# Designing a small helical binder for aspartate decarboxylase

The target is aspartate decarboxylase from Fluviicola, an enzyme that converts aspartate to β-alanine.

Target sequence: MINLLKSKIQELVVSESSLDYPGSISLPIELIRMANLTEFEQVFVNNKTSGARISTYVVLSKQNGFVSLNGAASHHFKKGDIIHVLSYRMVDEAEAPRFRPTLVRANDKNEVIEAIPYFI

The site combines helical residues (E30, R33, M34, E95), a strand (I113 to P117) and loops (including R98 to R100, and F119). A 72-residue binder meets it with two helices.

Starting binder: NRDARRLAAQLRRSLRTFAYAVELYARRLRRAREEGDPAAGREINASFRKMVRRWARAFRELLDLYLEAARQ

The two are predicted to dock like this:
Amino acid sequence: MINLLKSKIQELVVSESSLDYPGSISLPIELIRMANLTEFEQVFVNNKTSGARISTYVVLSKQNGFVSLNGAASHHFKKGDIIHVLSYRMVDEAEAPRFRPTLVRANDKNEVIEAIPYFI
Amino acid sequence: NRDARRLAAQLRRSLRTFAYAVELYARRLRRAREEGDPAAGREINASFRKMVRRWARAFRELLDLYLEAARQ
Repeated sequence: MINLLKSKIQELVVSESSLDYPGSISLPIELIRMANLTEFEQVFVNNKTSGARISTYVVLSKQNGFVSLNGAASHHFKKGDIIHVLSYRMVDEAEAPRFRPTLVRANDKNEVIEAIPYFI
Repeated sequence: NRDARRLAAQLRRSLRTFAYAVELYARRLRRAREEGDPAAGREINASFRKMVRRWARAFRELLDLYLEAARQ
């Protein structure tokens, strides 16, 4: 078994960073569905703006386009930062050569503009 | 054949997500029309056409992997 990239969401804009909530990343259902994610799934969040990298879990945002970093994660992120969200899964090594991740790209309103099975 | 079944499931998921992407495109285009913004409408169309071309290429490659696995 090896750990392979399952999904990557590119170019999200942080809408809010709040210390007052449990550590998580809030994502709209559109992004969760398109990126093949599940509520409470572990993800890595890379801050393209600041260079920070964290691990957290996904919770559902009830607002379209609204992406927030909550709890202790909020110390590394602020409104307007550009982030990438990455999810991994364990794959049998024999099946790894045919495994393809999902790539999702968003616009500056956090709307999905591209979803494809792998990098081209 | 486990590889073929897994790839078939991935193909089905890709089709499902593409159908949803078309729905999102239609909503965005309708909004641009309601706001009287033809430049935004042109940008939305251009972005969608680019996404469709890239999706089609990726889907064809995934299909080829499935067909290869099905021969084994």

All structures and outcomes here come from computation, not from experiments. Mutations are always in the binder, and residues belonging to the target are marked as such.

## 1. R28F

Problem: R28, in the first helix, forms a salt bridge with target E111. Can phenylalanine take its place?

Solution: The modelled interaction gets weaker, and the binder cannot be placed reliably. A ring probably cannot replace the charge pairing. The starting design remains the running best.

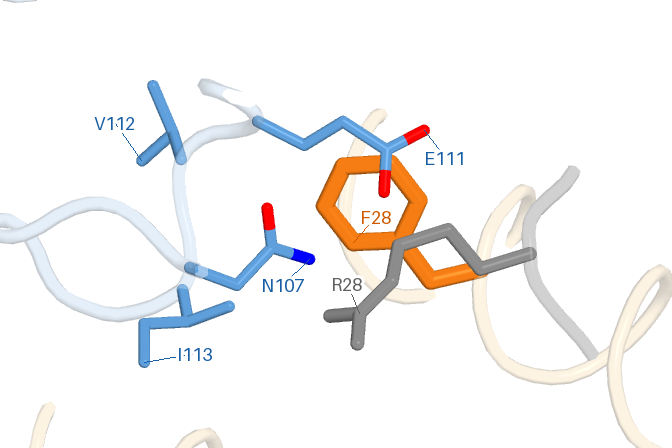
R28F near target E111, V112 and I113, with the old side chain gray, the new one orange and target residues blue. Here and below, any dashes link polar atoms that lie close in one sampled model; the description keeps to bonds found in a majority of the models.

## 2. D3E and L15R

Problem: In the first helix, D3 pairs with target R98 but lies near the like-charged target E95, while L15 makes no lasting contact. What do these mutations do?

Solution: The pair is computed to be favorable and is kept. E3 retains the salt bridge and packs against target E95, while R15 stays off the interface. Glutamate's extra reach may help, but the two effects cannot be separated.

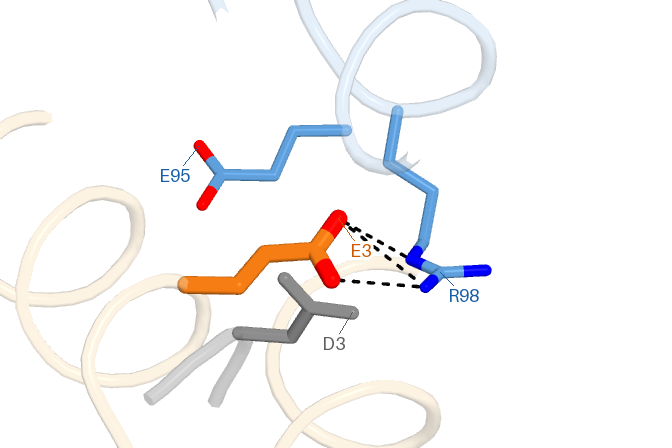
D3E beside target E95 and R98.

## 3. E61K

Problem: E61, in the second helix, pairs with target R100 and rests against target Y118. What follows from reversing its charge?

Solution: The modelled interface improves, so K61 is carried forward. It lies against target F119, and its long hydrocarbon stem may suit that ring well enough to outweigh the lost salt bridge.

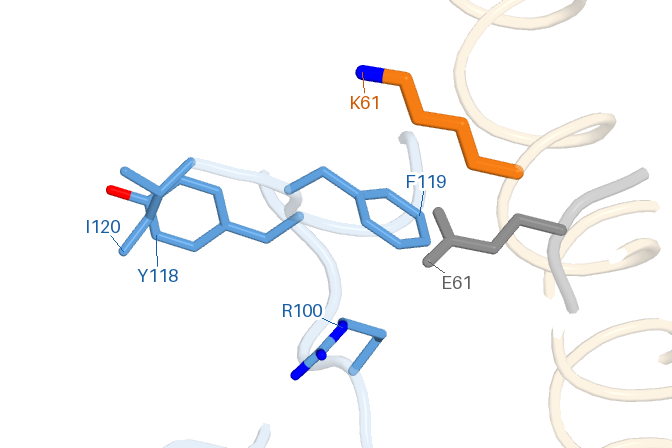
E61K with target R100, Y118 and F119.

## 4. T17L and A21V

Problem: T17 packs against target M34, which A21 only grazes. How do larger, nonpolar side chains fare here?

Solution: The modelled interaction gets stronger, and both mutations stay. L17 reaches target M34 and A115, while V21 brushes target M34 and V112 to A115. Together they probably fill the space between the target's helix and strand better.

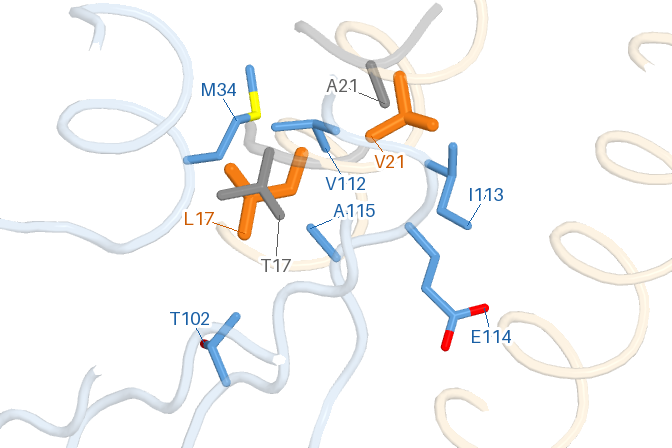
T17L and A21V among target M34 and V112 to A115.

## 5. L24I and L62Q

Problem: L24 touches target V112, and L62 sits against target R100, P117 and F119. What happens when one changes shape and the other turns polar?

Solution: The calculation strongly disfavors the pair, and both are dropped. No dependable binding position emerges. Glutamine may suit the proline and aromatic ring poorly, though I24 could share the blame.

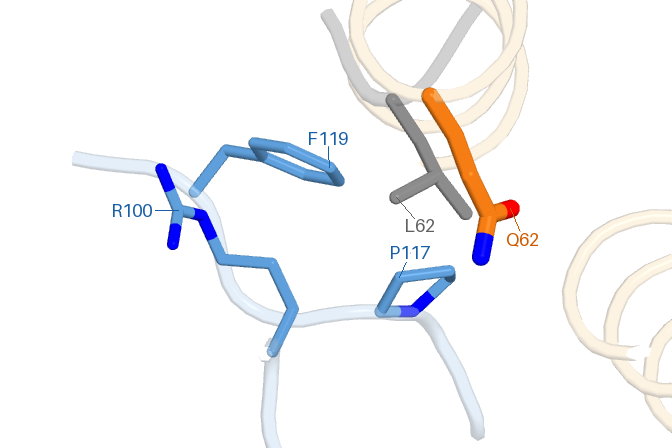
L62Q with target R100, P117 and F119.

## 6. R54N and K61L

Problem: R54 forms a salt bridge with target E114, close to the like-charged target R105, and K61 leans on target F119. What does removing both charges do?

Solution: The modelled interface deteriorates sharply, leaving the running best unchanged. The binder's placement becomes uncertain. Losing the salt bridge is a plausible cause, but neither mutation is tested alone.

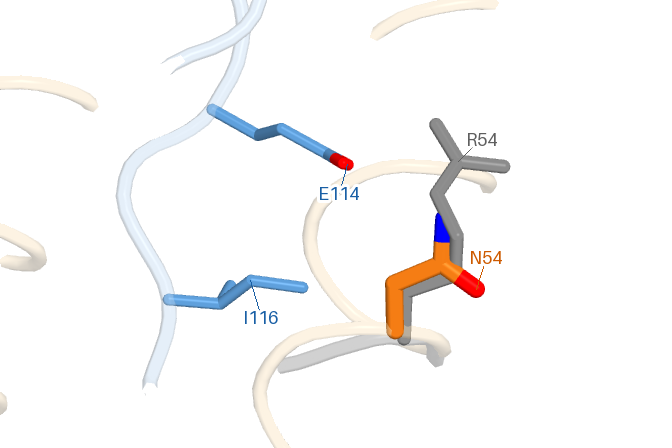
R54N near target E114 and I116.

## 7. R28M and K61G

Problem: R28 now pairs with target E111 and hydrogen-bonds to the backbone of target V112, while K61 still touches target F119. How do methionine and glycine compare?

Solution: They are expected to hurt and are discarded. The binder docks differently, with M28 against target V112 and I113 and G61 lacking a stable contact. Methionine cannot reproduce arginine's polar bonds, and glycine may loosen the helix.

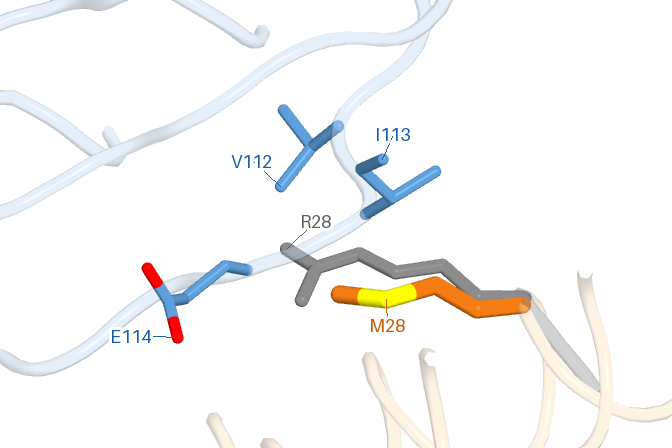
R28M beside target V112, I113 and E114.

## 8. Y20P and K61V

Problem: Y20 packs against target R33 and M34, also hydrogen-bonding to the former, and K61 meets target F119. What do proline and valine bring?

Solution: The modelled interaction gets much weaker, so neither stays. The binder shifts, P20 touches only target M34, and V61 has no consistent partner. Proline probably distorts the first helix, which also loses Q10's hydrogen bond to the backbone of target R100.

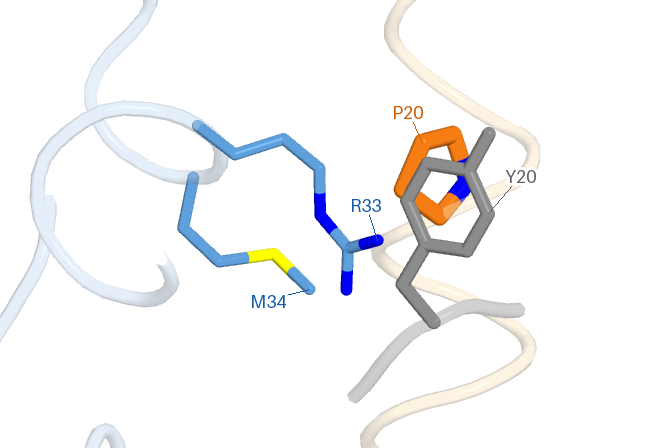
Y20P with target R33 and M34.

## 9. L17P and Q72E

Problem: L17 lies against target M34 and A115, and the terminal Q72 just skims target R98. What is the effect of changing both?

Solution: This candidate is computed to be highly unfavorable and is set aside. It yields no trustworthy complex. Proline is the likelier culprit, since it removes a backbone hydrogen bond within the helix.

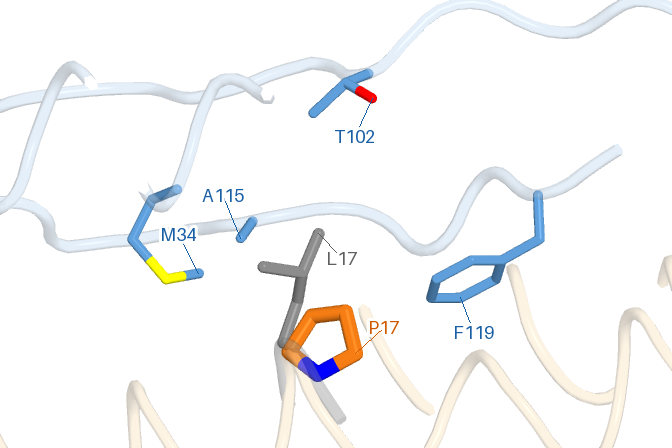
L17P near target M34, T102 and A115.

## 10. R6M and L17R

Problem: R6 makes a salt bridge with target E95, and L17 covers target M34 and A115. What if one position gives up arginine and the other gains it?

Solution: The calculation favors the exchange, which becomes the running best. M6 packs against target E95 and F99, while R17 adds contact with target T102 and a hydrogen bond to the backbone of target M34. Binder R2 also pairs with target D92. Either the new packing or the new polar bonds could be responsible.

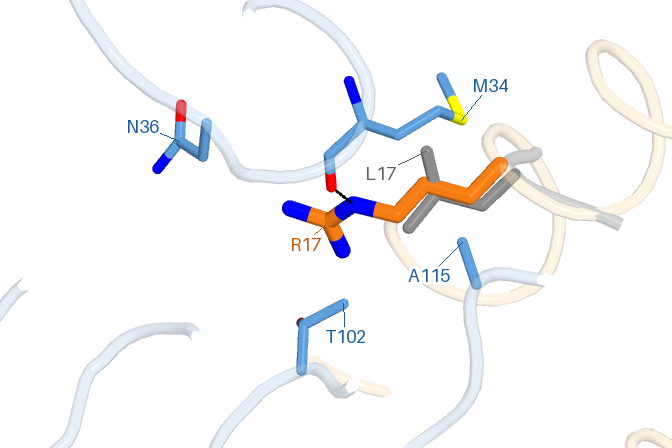
L17R with target M34, N36, T102 and A115.

## 11. R28W and E68K

Problem: R28 now pairs with target E30 and still bonds to the backbone of target V112. E68 pairs with target R98. Can tryptophan and lysine substitute?

Solution: The modelled interface deteriorates badly, and the running best stands. No reliable arrangement is found. Two salt bridges are forfeited, and K68 would probably repel target R98.

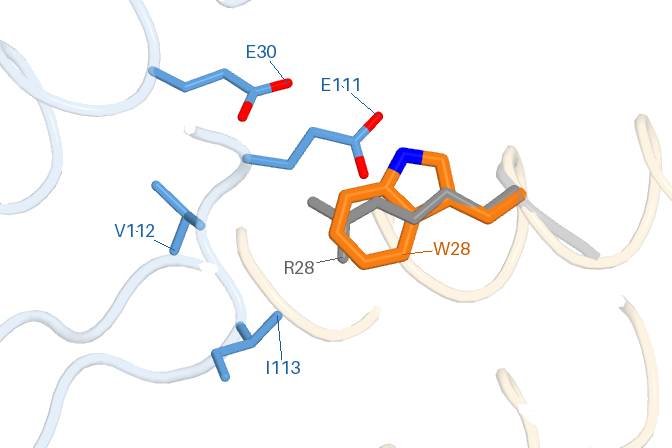
R28W near target E30, E111 and V112.

## 12. L62I and E68R

Problem: L62 contacts target R100, P117 and F119, and E68 holds its salt bridge to target R98. How do isoleucine and arginine fare?

Solution: The pair is expected to hurt considerably and is not kept. I62 loses target R100, and R68 has no regular contact. Both positive replacements at 68 accompany large predicted losses, suggesting that target R98 prefers an acid, though neither comes alone.

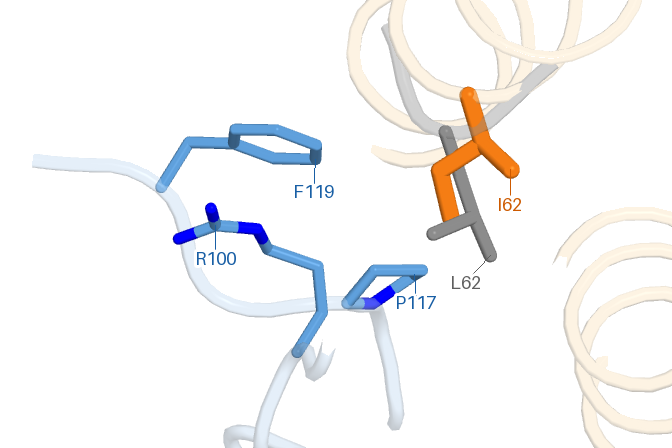
L62I with target R100, P117 and F119.

## 13. R17L

Problem: R17 touches target M34, T102 and A115 and bonds to the backbone of target M34. What does restoring leucine do?

Solution: The modelled interaction is essentially unchanged, so the running best keeps R17. L17 packs against target M34 and A115, and binder R13 takes over the backbone bond, perhaps compensating. This suggests that R6M supplies most of the gain in candidate 10.

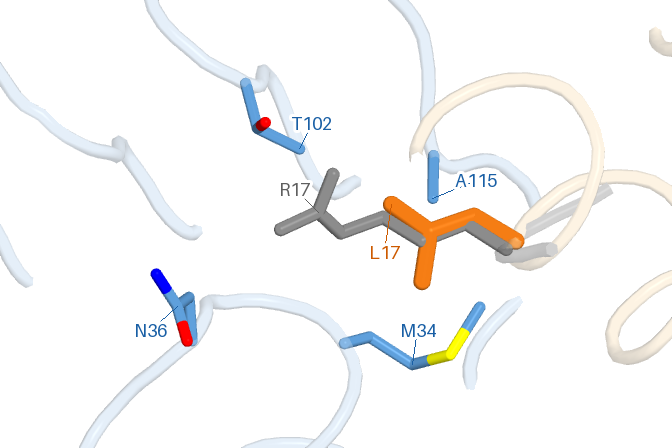
R17L beside target M34, N36, T102 and A115.

## 14. L65A

Problem: L65, in the second helix, packs against target R98, R100 and F119. What happens when it shrinks?

Solution: Alanine is computed to be unfavorable, and leucine stays. A65 hardly reaches target R98, and binder L62 loses contact with target R100. This patch appears to need bulk.

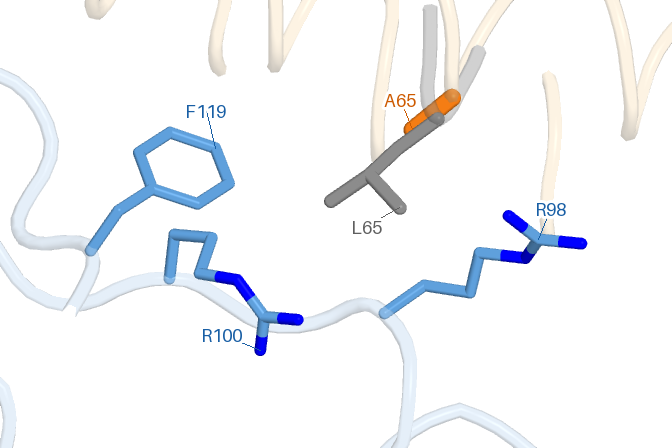
L65A with target R98, R100 and F119.

## 15. R17L, Y20M, M51S and L65F

Problem: R17 meets target M34, T102 and A115, and Y20 meets target R33 and M34. M51 rests on target E114, and L65 on target R98, R100 and F119. How do all four mutations combine?

Solution: The modelled interaction gets stronger, and all four are adopted. L17 and M20 pack against target M34, S51 hydrogen-bonds to the backbone of target I113, and F65 keeps leucine's three partners. The new bond and larger ring may both contribute, but no single mutation earns the credit.

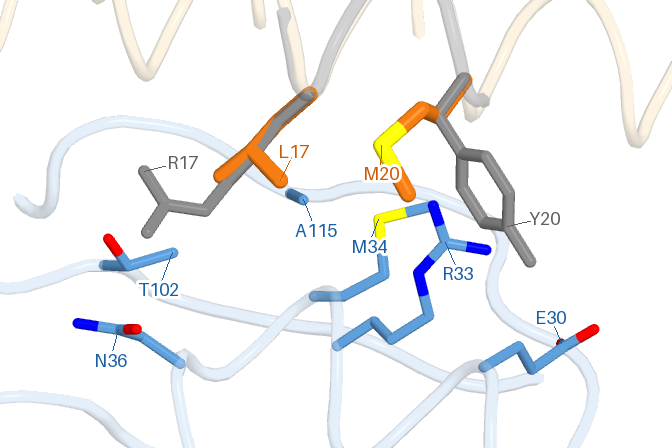
R17L and Y20M near target R33, M34 and A115.

## 16. Q10K and R54K

Problem: Q10 packs against target F99 and bonds to the backbone of target R100, while R54 pairs with target E114. What does lysine do at both positions?

Solution: The calculation heavily disfavors this candidate, and it is dropped. The binder moves, with K10 pairing with target E95 and K54 lying on target I116 and Y118. The original polar bonds probably help to hold the helices in position.

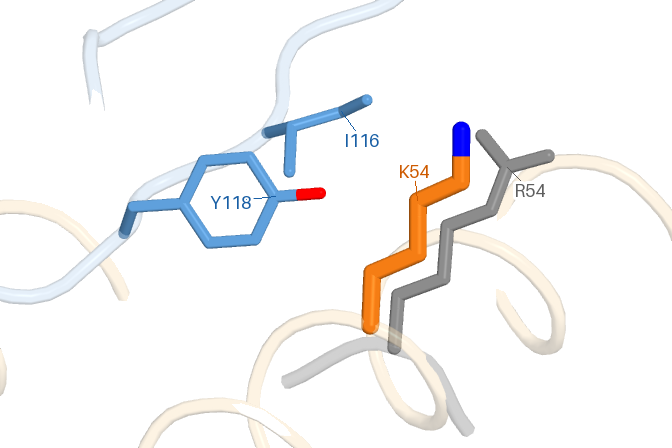
R54K beside target I116 and Y118.

## What the target wants

Candidate 15 is the overall best, with a confidently modelled interface and far better predicted binding than the start.

Final binder: NREARMLAAQLRRSRRLFAMVVELYARRLRRAREEGDPAAGREINASFRKSVRRWARAFRKLLDFYLEAARQ

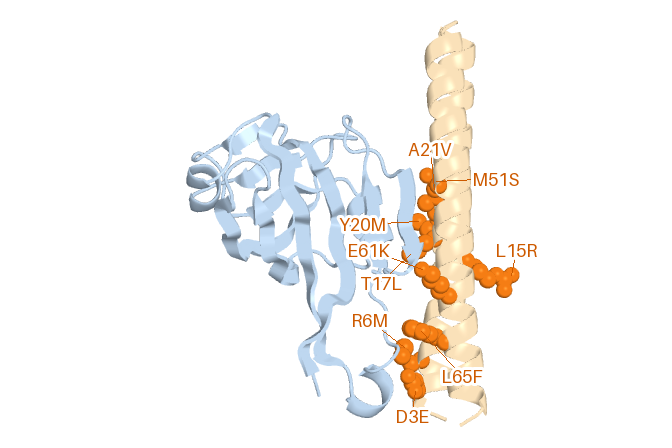
The final complex, with the target pale blue, the binder pale orange and side chains that differ from the start as orange spheres.

The predictions favor nonpolar packing in two main areas. Binder L17, M20 and V21 surround target M34, although arginine serves about equally well at 17. Binder K61, L62 and F65 cover target F119 and its neighbors, with lysine preferred to glutamate at 61 and a large side chain preferred at 65. Nearer the binder's N-terminus, methionine at 6 suits target F99.

Polar contacts complete the favored interface. Binder E3 and E68 pair with target R98, R54 with target E114, and R2 with target D92 and E95. Binder Q10, R28 and S51 hydrogen-bond to the target's backbone.

The predictions argue against replacing R28 with a nonpolar residue or trimming position 65 to alanine. On the less certain evidence of paired mutations, they also disfavor proline in the first helix, a positive charge at 68, and replacements of Q10, R54 or L62.